Client: The target is the bacterial REDY-like protein HapK: MPIVRFVFAALKPGVSAADYERFEREVDYVTAARLKTIVSYRTHRITETGAGLSGGPWDYVERIEVTDRAAYEVELALAGKELIDELYEKYLDKSKTVSVWSELVEP

The starting nanobody is: QVQLVESGGGLVQAEGSLRLSCLVSGDIDGSYYAGWYRQAPGKQREFVARISTFGSEKYADSVRGRFTISKDNSKKTLYLQMGSLQPEDTAVYYCRLVYGEIYWGQGTQVTVSS

This is the structural model for those sequences.
Amino acid sequence: MPIVRFVFAALKPGVSAADYERFEREVDYVTAARLKTIVSYRTHRITETGAGLSGGPWDYVERIEVTDRAAYEVELALAGKELIDELYEKYLDKSKTVSVWSELVEP
Amino acid sequence: QVQLVESGGGLVQAEGSLRLSCLVSGDIDGSYYAGWYRQAPGKQREFVARISTFGSEKYADSVRGRFTISKDNSKKTLYLQMGSLQPEDTAVYYCRLVYGEIYWGQGTQVTVSS
């Protein structure tokens, strides 16, 4: 059963999407590929909100598949600290960030 | 295996300058976070400066304006240029690198006499 975390994220005011997406490609994806607990990590740009419905305050959703939740949380707190600090310092509005752990509803 | 070796420490008079180097060995590229920490006797190791993959710099308040961090990916070397040194800067300085895992150097002693 895949163990998946979704993170909904919003850019800080004035931050360009191109700068954030460059950081995702060149730093975040590369760093994630080196972590032992991350199976896959990808960021999706939200291109539109639902018709006639509030889509929330987010610009991106991230899908993070991991081998083990507890091990991932330890590894992230240690080897991911500087990356996360830079994300919220320069790119993302921490006050709007939400995340959930999920299970796939199998067909 | 990644290893870090600091050099450039020593004894210097107050208001003097030193440049610390941290040689990074191992099969890695420049996509890392790196920094300097220091530990005075009887105190906890404290953050001094860090540089991100894209070269963004961050400094502890106590050193901002006096210290400059940089890196040279072609030489696999991290630098800390320390100016306007004060006796309070006396500590063992450690290089730290994050590249999948966290790596520490052995440290280099900096002693600032009044």

How does it sit?

Consultant: Every structure and outcome here is computed, and none has been checked by experiment. Numbering runs sequentially along each chain, without an antibody scheme.

The nanobody covers a mostly helical surface where charged residues surround a hydrophobic patch. In CDR1, Asp29 forms a salt bridge with target Arg34, and Ser31 hydrogen-bonds to the same arginine. Tyr33 lies against target Val27, Glu82 and Leu83 and hydrogen-bonds to Glu86.

In CDR2, Arg50 pairs with target Glu89, Ser52 hydrogen-bonds to target Glu86, Thr53 touches target Val27, and Phe54 spreads over target Arg22, Phe23, Glu26 and Val27. In CDR3, Arg96 and Glu101 form salt bridges with target Glu82 and Lys36, respectively. Val98 meets target Ala79, Tyr99 rests on target Arg34, and Ile102 covers target Leu78 and Ala79.

Client: Call the best design so far the template. What does D29S/T53S/I102V do to it?

Consultant: The design is about level by the score, so the template stays. Ser29 trades the salt bridge with target Arg34 for a backbone hydrogen bond, Ser53 lets go of target Val27, and the shorter Val102 keeps target Ala79 but loses Leu78. New hydrogen bonds, from Ser56 to target Glu86 and from Arg96 to the backbone of target Leu78, may offset the losses.

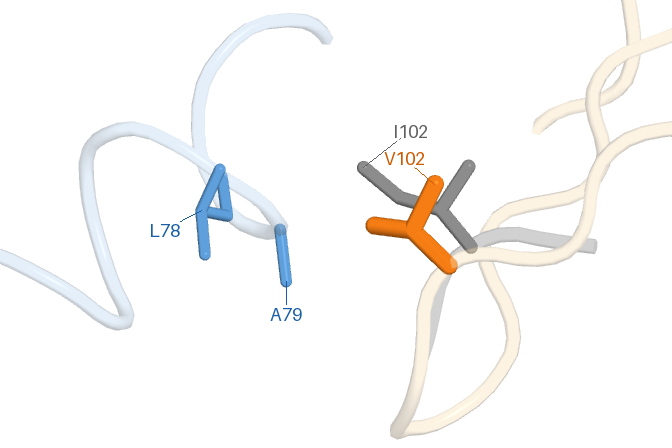
I102V beside target Leu78 and Ala79, with the old side chain gray, the new one orange and target residues blue. These views use one predicted model apiece and draw its polar contacts as dashes; the text follows the consensus of the predictions, so the two can differ.

Client: What about R50E/G100A?

Consultant: The modelled interface deteriorates sharply, and the nanobody has no reliable placement. Glu50 puts a negative charge where arginine paired with target Glu89, so repulsion is plausible. Gly100 only grazed the target, but an added methyl could constrain its loop.

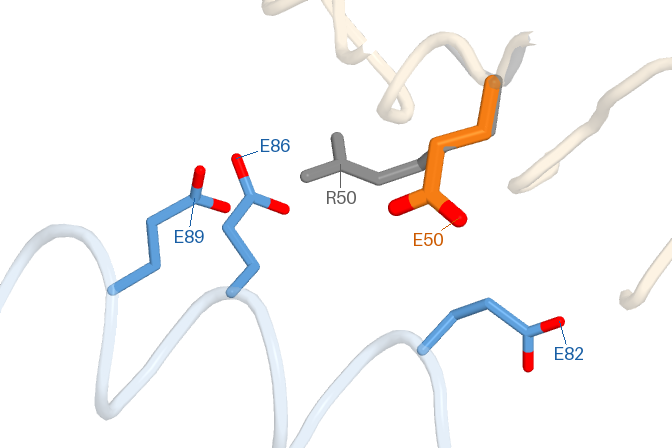
R50E laid onto the earlier pose, near target Glu82, Glu86 and Glu89.

Client: And S31A/V98T?

Consultant: This design is superior by the score and becomes the template. Ala31 gives up a hydrogen bond to target Arg34, keeps the backbone one, and gains contact with target Val27. Thr98, similar in shape to valine, still meets target Ala79 while adding packing and a hydrogen bond to Glu82. Either gain may outweigh the loss of Asp29's salt bridge, which gives way to a backbone hydrogen bond.

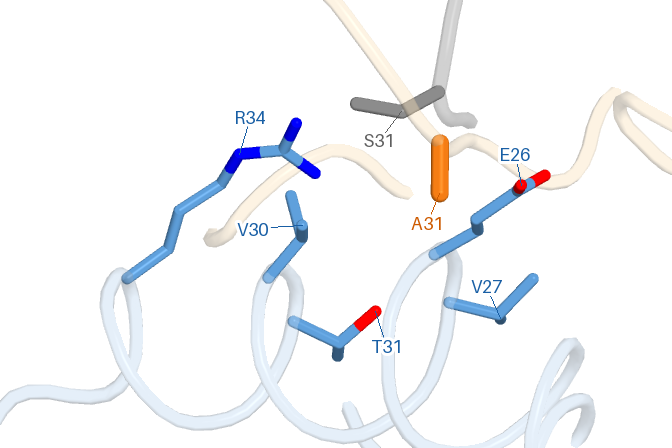
S31A among target Val27, Val30 and Arg34.

Client: How does A34I/S52V fare?

Consultant: The modelled interface improves, and both substitutions carry forward. Ser52 only brushes target Glu86 in the outgoing template, whereas Val52 packs against it, perhaps using the glutamate's nonpolar stem. Binder position 34 has no steady target contact as alanine or isoleucine, so any contribution from it is probably indirect.

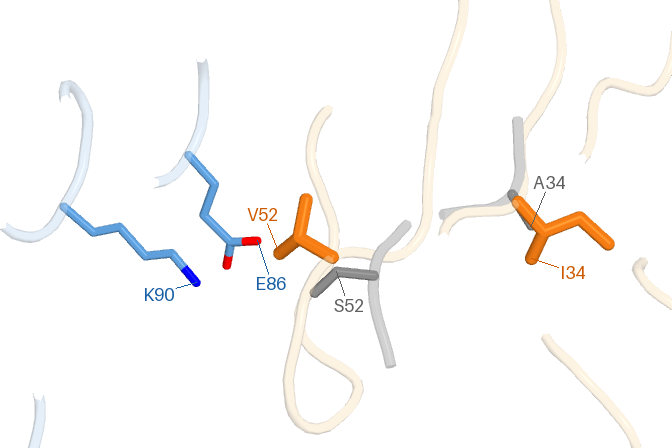
S52V and A34I, shown with target Glu86 and Lys90.

Client: What happens with T53I/F54R/R96L?

Consultant: It is far inferior by the score, with no dependable pose. In the template, Thr53 now touches target Phe23, Val27 and Glu86, hydrogen-bonding to the last through backbone and side chain. Isoleucine lacks its hydroxyl. Arg54 puts a positive charge in place of the ring beside target Arg22, and Leu96 cannot form the salt bridge with target Glu82. Any of these could be responsible.

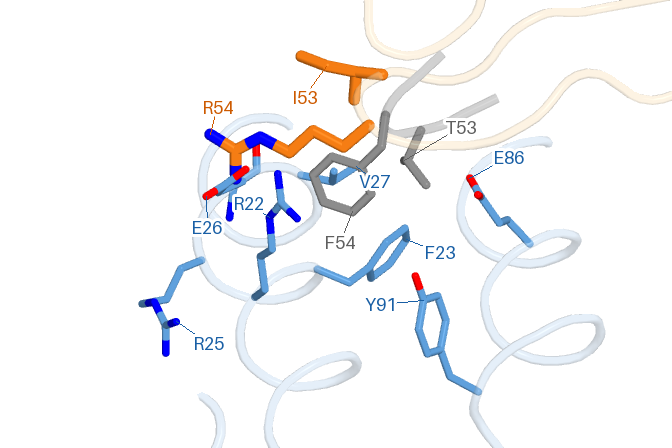
F54R and T53I superimposed on the earlier pose, near target Arg22, Phe23, Val27 and Glu86.

Client: And Y33P/F54S?

Consultant: The modelled interface deteriorates greatly, leaving the placement uncertain. Both aromatic rings that lay on target Val27 are gone, along with Tyr33's hydrogen bond to target Glu86. Serine offers little surface for packing, and proline may also distort CDR1.

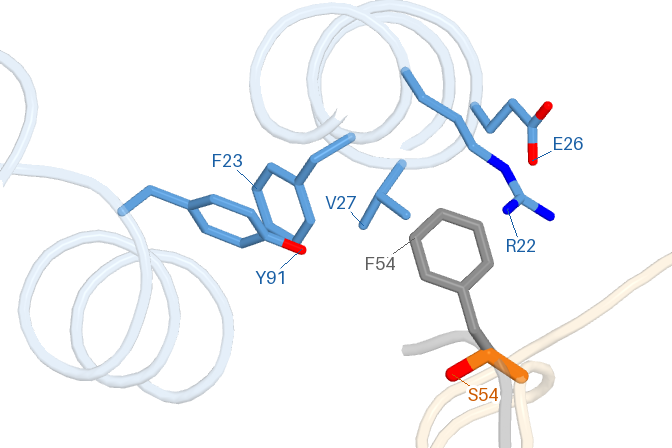
F54S laid onto the earlier pose, facing target Arg22, Phe23, Glu26 and Val27.

Client: What does Y33H/R96V give?

Consultant: A design far inferior by the score, with no trustworthy pose. Histidine is smaller and more polar than tyrosine, and may be unable to both cover target Leu83 and reach Glu86. Val96 removes the charge that paired with target Glu82. The two effects cannot be separated here.

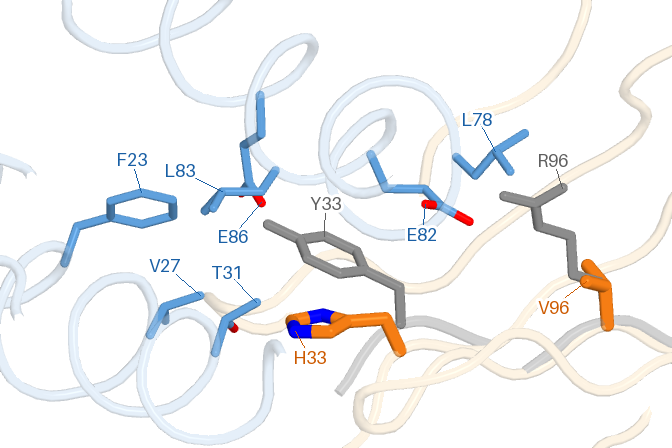
Y33H and R96V overlaid on the earlier pose, with target Val27, Glu82, Leu83 and Glu86.

Client: How about A31L/T53Q?

Consultant: The modelled interface deteriorates severely, and no clear pose emerges. Ala31 and Thr53 both sit against target Val27 and make backbone hydrogen bonds, to target Arg34 and Glu86 respectively. Such close approaches probably leave little room for longer side chains.

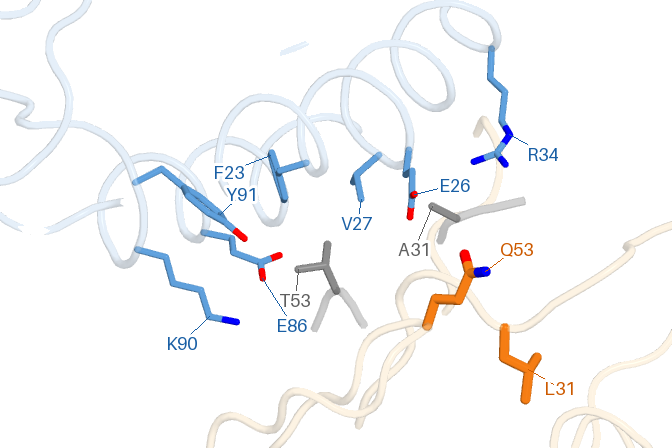
T53Q and A31L placed on the earlier pose, near target Phe23, Val27, Arg34 and Glu86.

Client: And D29S/T53S/E57T?

Consultant: This design is far superior by the score and becomes the template. Ser29 keeps the backbone hydrogen bond to target Arg34. Ser53 keeps its hydrogen bonds to target Glu86 and its packing against Phe23 and Val27, while binder position 57 has no steady contact before or after.

These contacts do not explain so large a gain. Removing two negative charges may suit a site rich in glutamate. But D29S/T53S gave no net benefit alongside I102V earlier, so the surrounding sequence or E57T may matter.

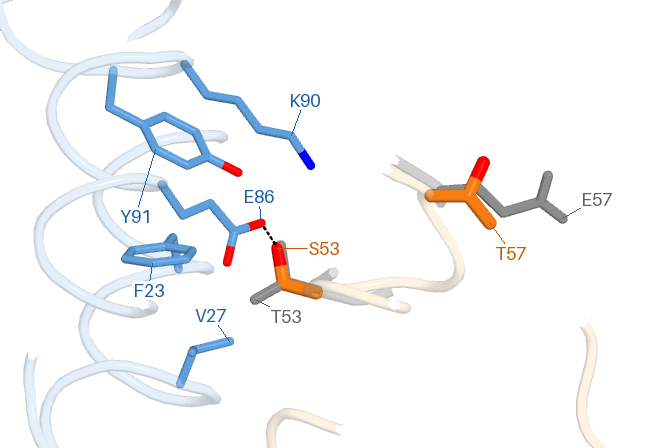
T53S and E57T, shown with target Phe23, Val27, Glu86 and Lys90.

Client: What comes of F54I/T98N?

Consultant: The modelled interface deteriorates markedly. Phe54 covered target Arg22, Phe23, Glu26 and Val27, but Ile54 only skims the last two. Neighbouring Ser53 also loses target Phe23 and its backbone bond to Glu86. Asn98 preserves threonine's contacts and adds a hydrogen bond to the backbone of target Ala79, so the missing ring is the likelier cause.

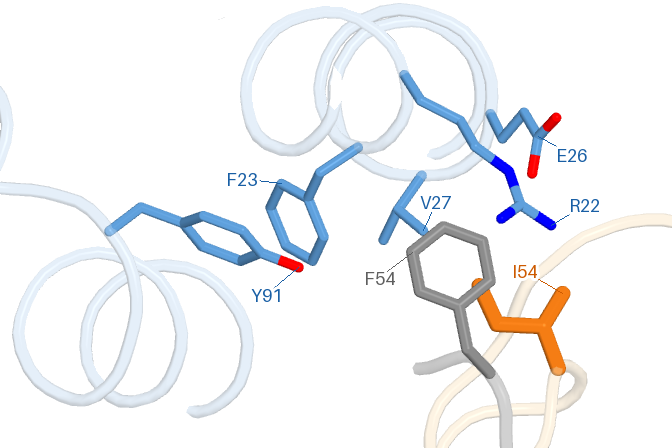
F54I beside target Arg22, Phe23, Glu26 and Val27.

Client: And S29Y/R96S?

Consultant: By the score, it is far inferior. Tyr29 retains the backbone hydrogen bond to target Arg34, but its ring finds no partner. Ser96 loses the salt bridge with target Glu82 and makes no steady contact in its place. That suggests the arginine's reach and charge matter, although a cost from Tyr29 remains possible.

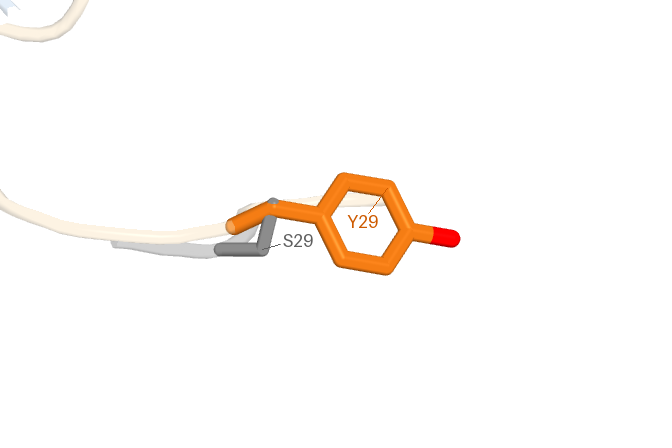
S29Y, with no target residue close enough to be drawn.

Client: How does A31E/T98I do?

Consultant: There is a large deterioration in the modelled interface, and the pose is unresolved. Glu31 brings bulk and charge to where alanine touched target Val27, near the acidic Glu26 and Asp28. Ile98 cannot supply threonine's side-chain hydrogen bond to target Glu82. Both are plausible penalties.

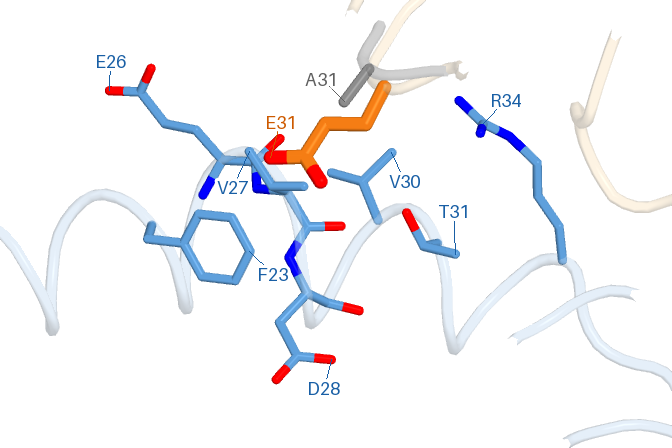
A31E laid onto the earlier pose, among target Glu26, Val27, Asp28 and Arg34.

Client: What about S29F/Y32L/Y99L?

Consultant: The design is far inferior by the score and cannot be placed reliably. All three positions border target Arg34: Ser29 makes a backbone hydrogen bond, Tyr32 grazes it, and Tyr99 lies against it. Aromatic faces pair well with arginine's flat charged group, so leucine may be a poor replacement.

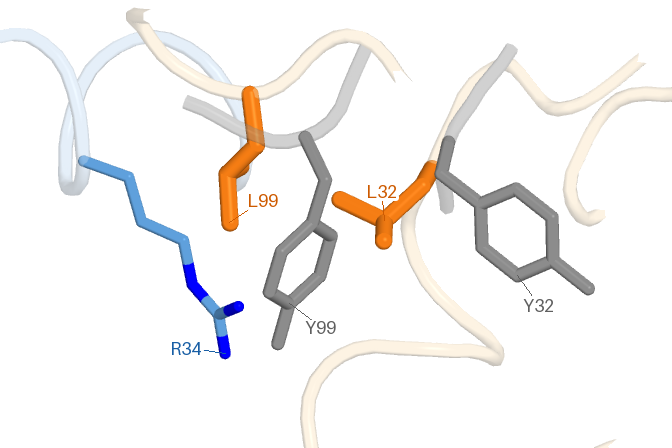
Y99L and Y32L, shown with target Arg34.

Client: And S53L/T98S?

Consultant: Here the modelled interface deteriorates greatly. Leu53 holds none of serine's contacts with target Phe23, Val27 and Glu86, and Phe54 slips off target Phe23. Ser98 keeps a hydroxyl yet hardly reaches target Ala79 and Glu82. Leucine may be too large for its site, while threonine's methyl may have helped seat position 98.

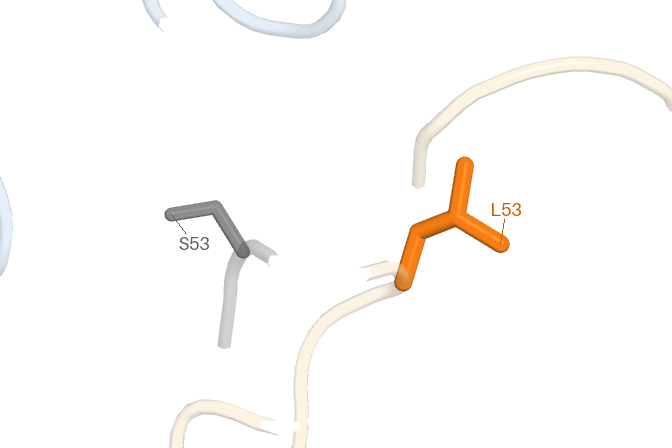
S53L with the old binder laid onto the new pose, and no target residue near enough to draw.

Client: What is the result of A31L/Y33K/Y99I?

Consultant: It is inferior by a wide margin in the score, with no settled pose. Leu31 may crowd target Val27. Lys33 might seem to suit the nearby glutamates, but it lacks the ring that covered target Glu82 and Leu83. Ile99 likewise removes the ring from target Arg34. Their individual shares are unknown.

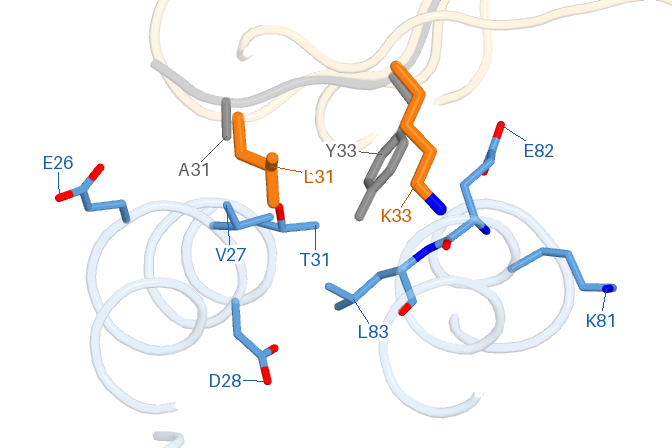
A31L and Y33K overlaid on the earlier pose, near target Val27, Glu82 and Leu83.

Client: And V52F/F54G?

Consultant: The modelled interface deteriorates substantially. Phe52 extends valine's contact with target Glu86 to Asp85 and Glu89, and Arg50 gains a salt bridge with target Asp85. Gly54, however, abandons the patch around target Phe23 and Val27, merely brushing Glu86 and Lys90. Extra contact along the acidic helix apparently cannot replace that coverage.

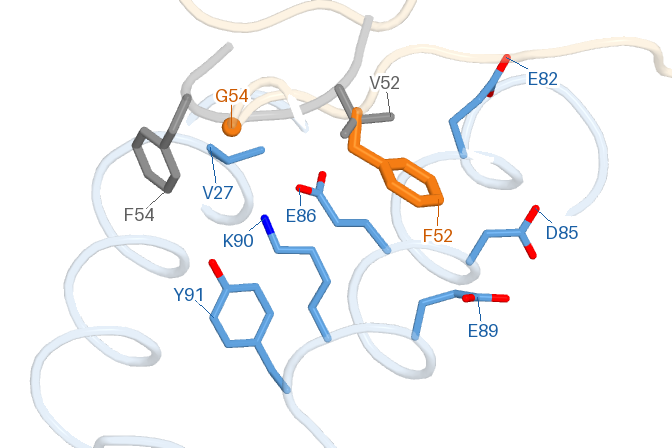
V52F and F54G, shown with target Val27, Asp85, Glu86, Glu89 and Lys90.

Client: How does Y33F/S53Y/G100S compare?

Consultant: It is far inferior by the score, and its placement is doubtful. Phe33 keeps the ring but lacks the hydroxyl that bonded to target Glu86. Tyr53 puts a bulky ring where serine fitted against that same glutamate, so its hydrogen bonding may suffer from both sides. Ser100 could also restrict CDR3, where glycine made only glancing contact.

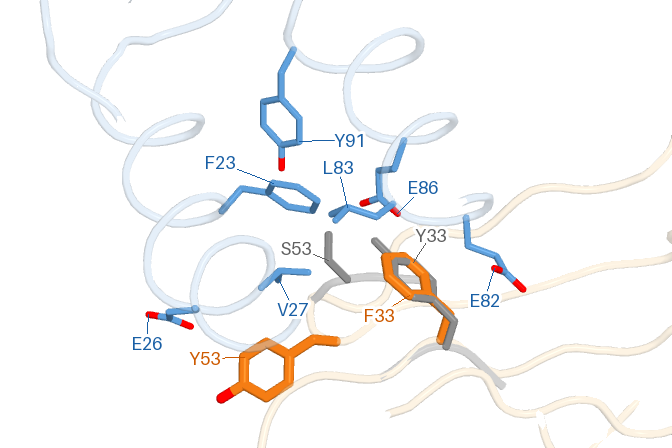
Y33F and S53Y, shown with target Phe23, Val27, Leu83 and Glu86.

Client: What about S29R/Y33L?

Consultant: The modelled interface deteriorates steeply, with no convincing pose. Leu33 is hydrophobic but offers neither tyrosine's flat face for target Glu82 and Leu83 nor its hydroxyl for Glu86. Arg29 may also be repelled by target Arg34, serine's former hydrogen-bond partner.

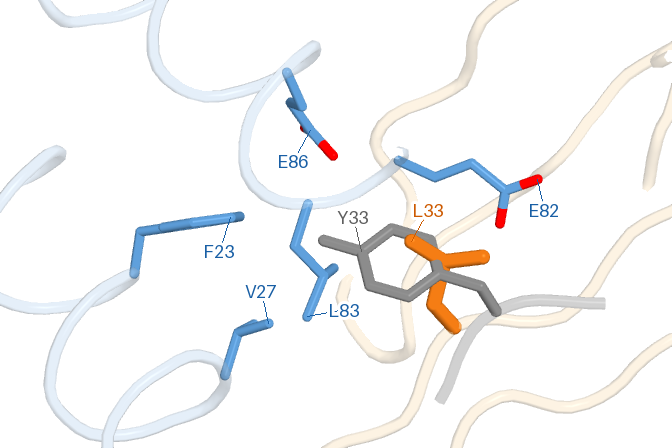
Y33L, shown with target Val27, Glu82, Leu83 and Glu86.

Client: And Y33M/Y99W?

Consultant: This design is far inferior by the score and lacks a reliable pose. Flexible methionine cannot reproduce Tyr33's hydrogen bond to target Glu86. Trp99 remains aromatic but may fit differently against target Arg34, and this pairing does not show whether it would be tolerated alone.

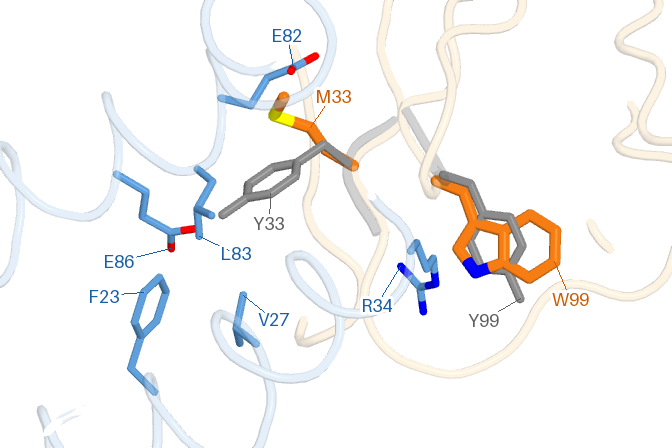
Y33M and Y99W laid onto the earlier pose, near target Arg34, Glu82, Leu83 and Glu86.

Client: Which design is best overall?

Consultant: The template carrying D29S/S31A/A34I/S52V/T53S/E57T/V98T. It is far superior to the start by the score, and its interface is predicted with confidence.

Its sequence is: QVQLVESGGGLVQAEGSLRLSCLVSGDISGAYYIGWYRQAPGKQREFVARIVSFGSTKYADSVRGRFTISKDNSKKTLYLQMGSLQPEDTAVYYCRLTYGEIYWGQGTQVTVSS

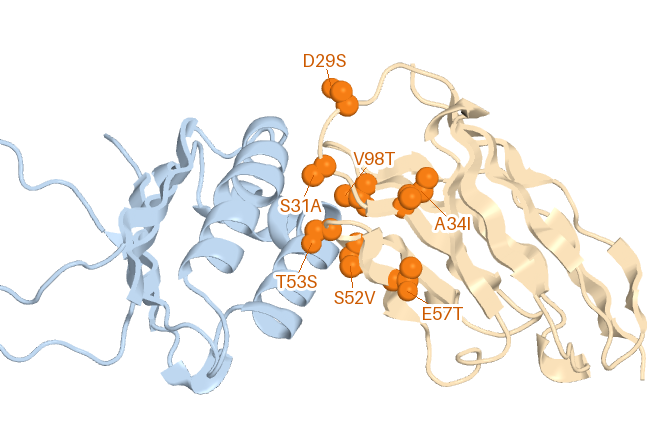
The whole final complex, with the target pale blue, the binder pale orange and side chains that differ from the start as orange spheres.

Client: What does this target want from a binder?

Consultant: The substitutions came in groups, so preferences at single positions are inferences. The predictions favor an aromatic core: Phe54 over target Arg22, Phe23, Glu26 and Val27, and Tyr33 on target Glu82 and Leu83 with its hydroxyl reaching Glu86. Beside these they favor small residues, with Ala31 against target Val27 and Ser53 hydrogen-bonded to target Glu86, which Val52 also touches.

Along the acidic helix, they favor positive charges and hydrogen-bond donors. Arg96 and Thr98 engage target Glu82, with Arg50 packed alongside, while Lys58 pairs with target Glu89 and Ser56 bonds to target Lys90. At the edges, Tyr99 and backbone bonds from Ser29 and Ala31 hold target Arg34, and Ile102 covers target Leu78 and Ala79.

The predictions disfavor designs that replace binder Tyr33 or Phe54, put bulky side chains at 31 or 53, remove the charge at 96, or add acidic residues facing the target's glutamates. They lean toward modest changes in size and polarity around an intact aromatic core.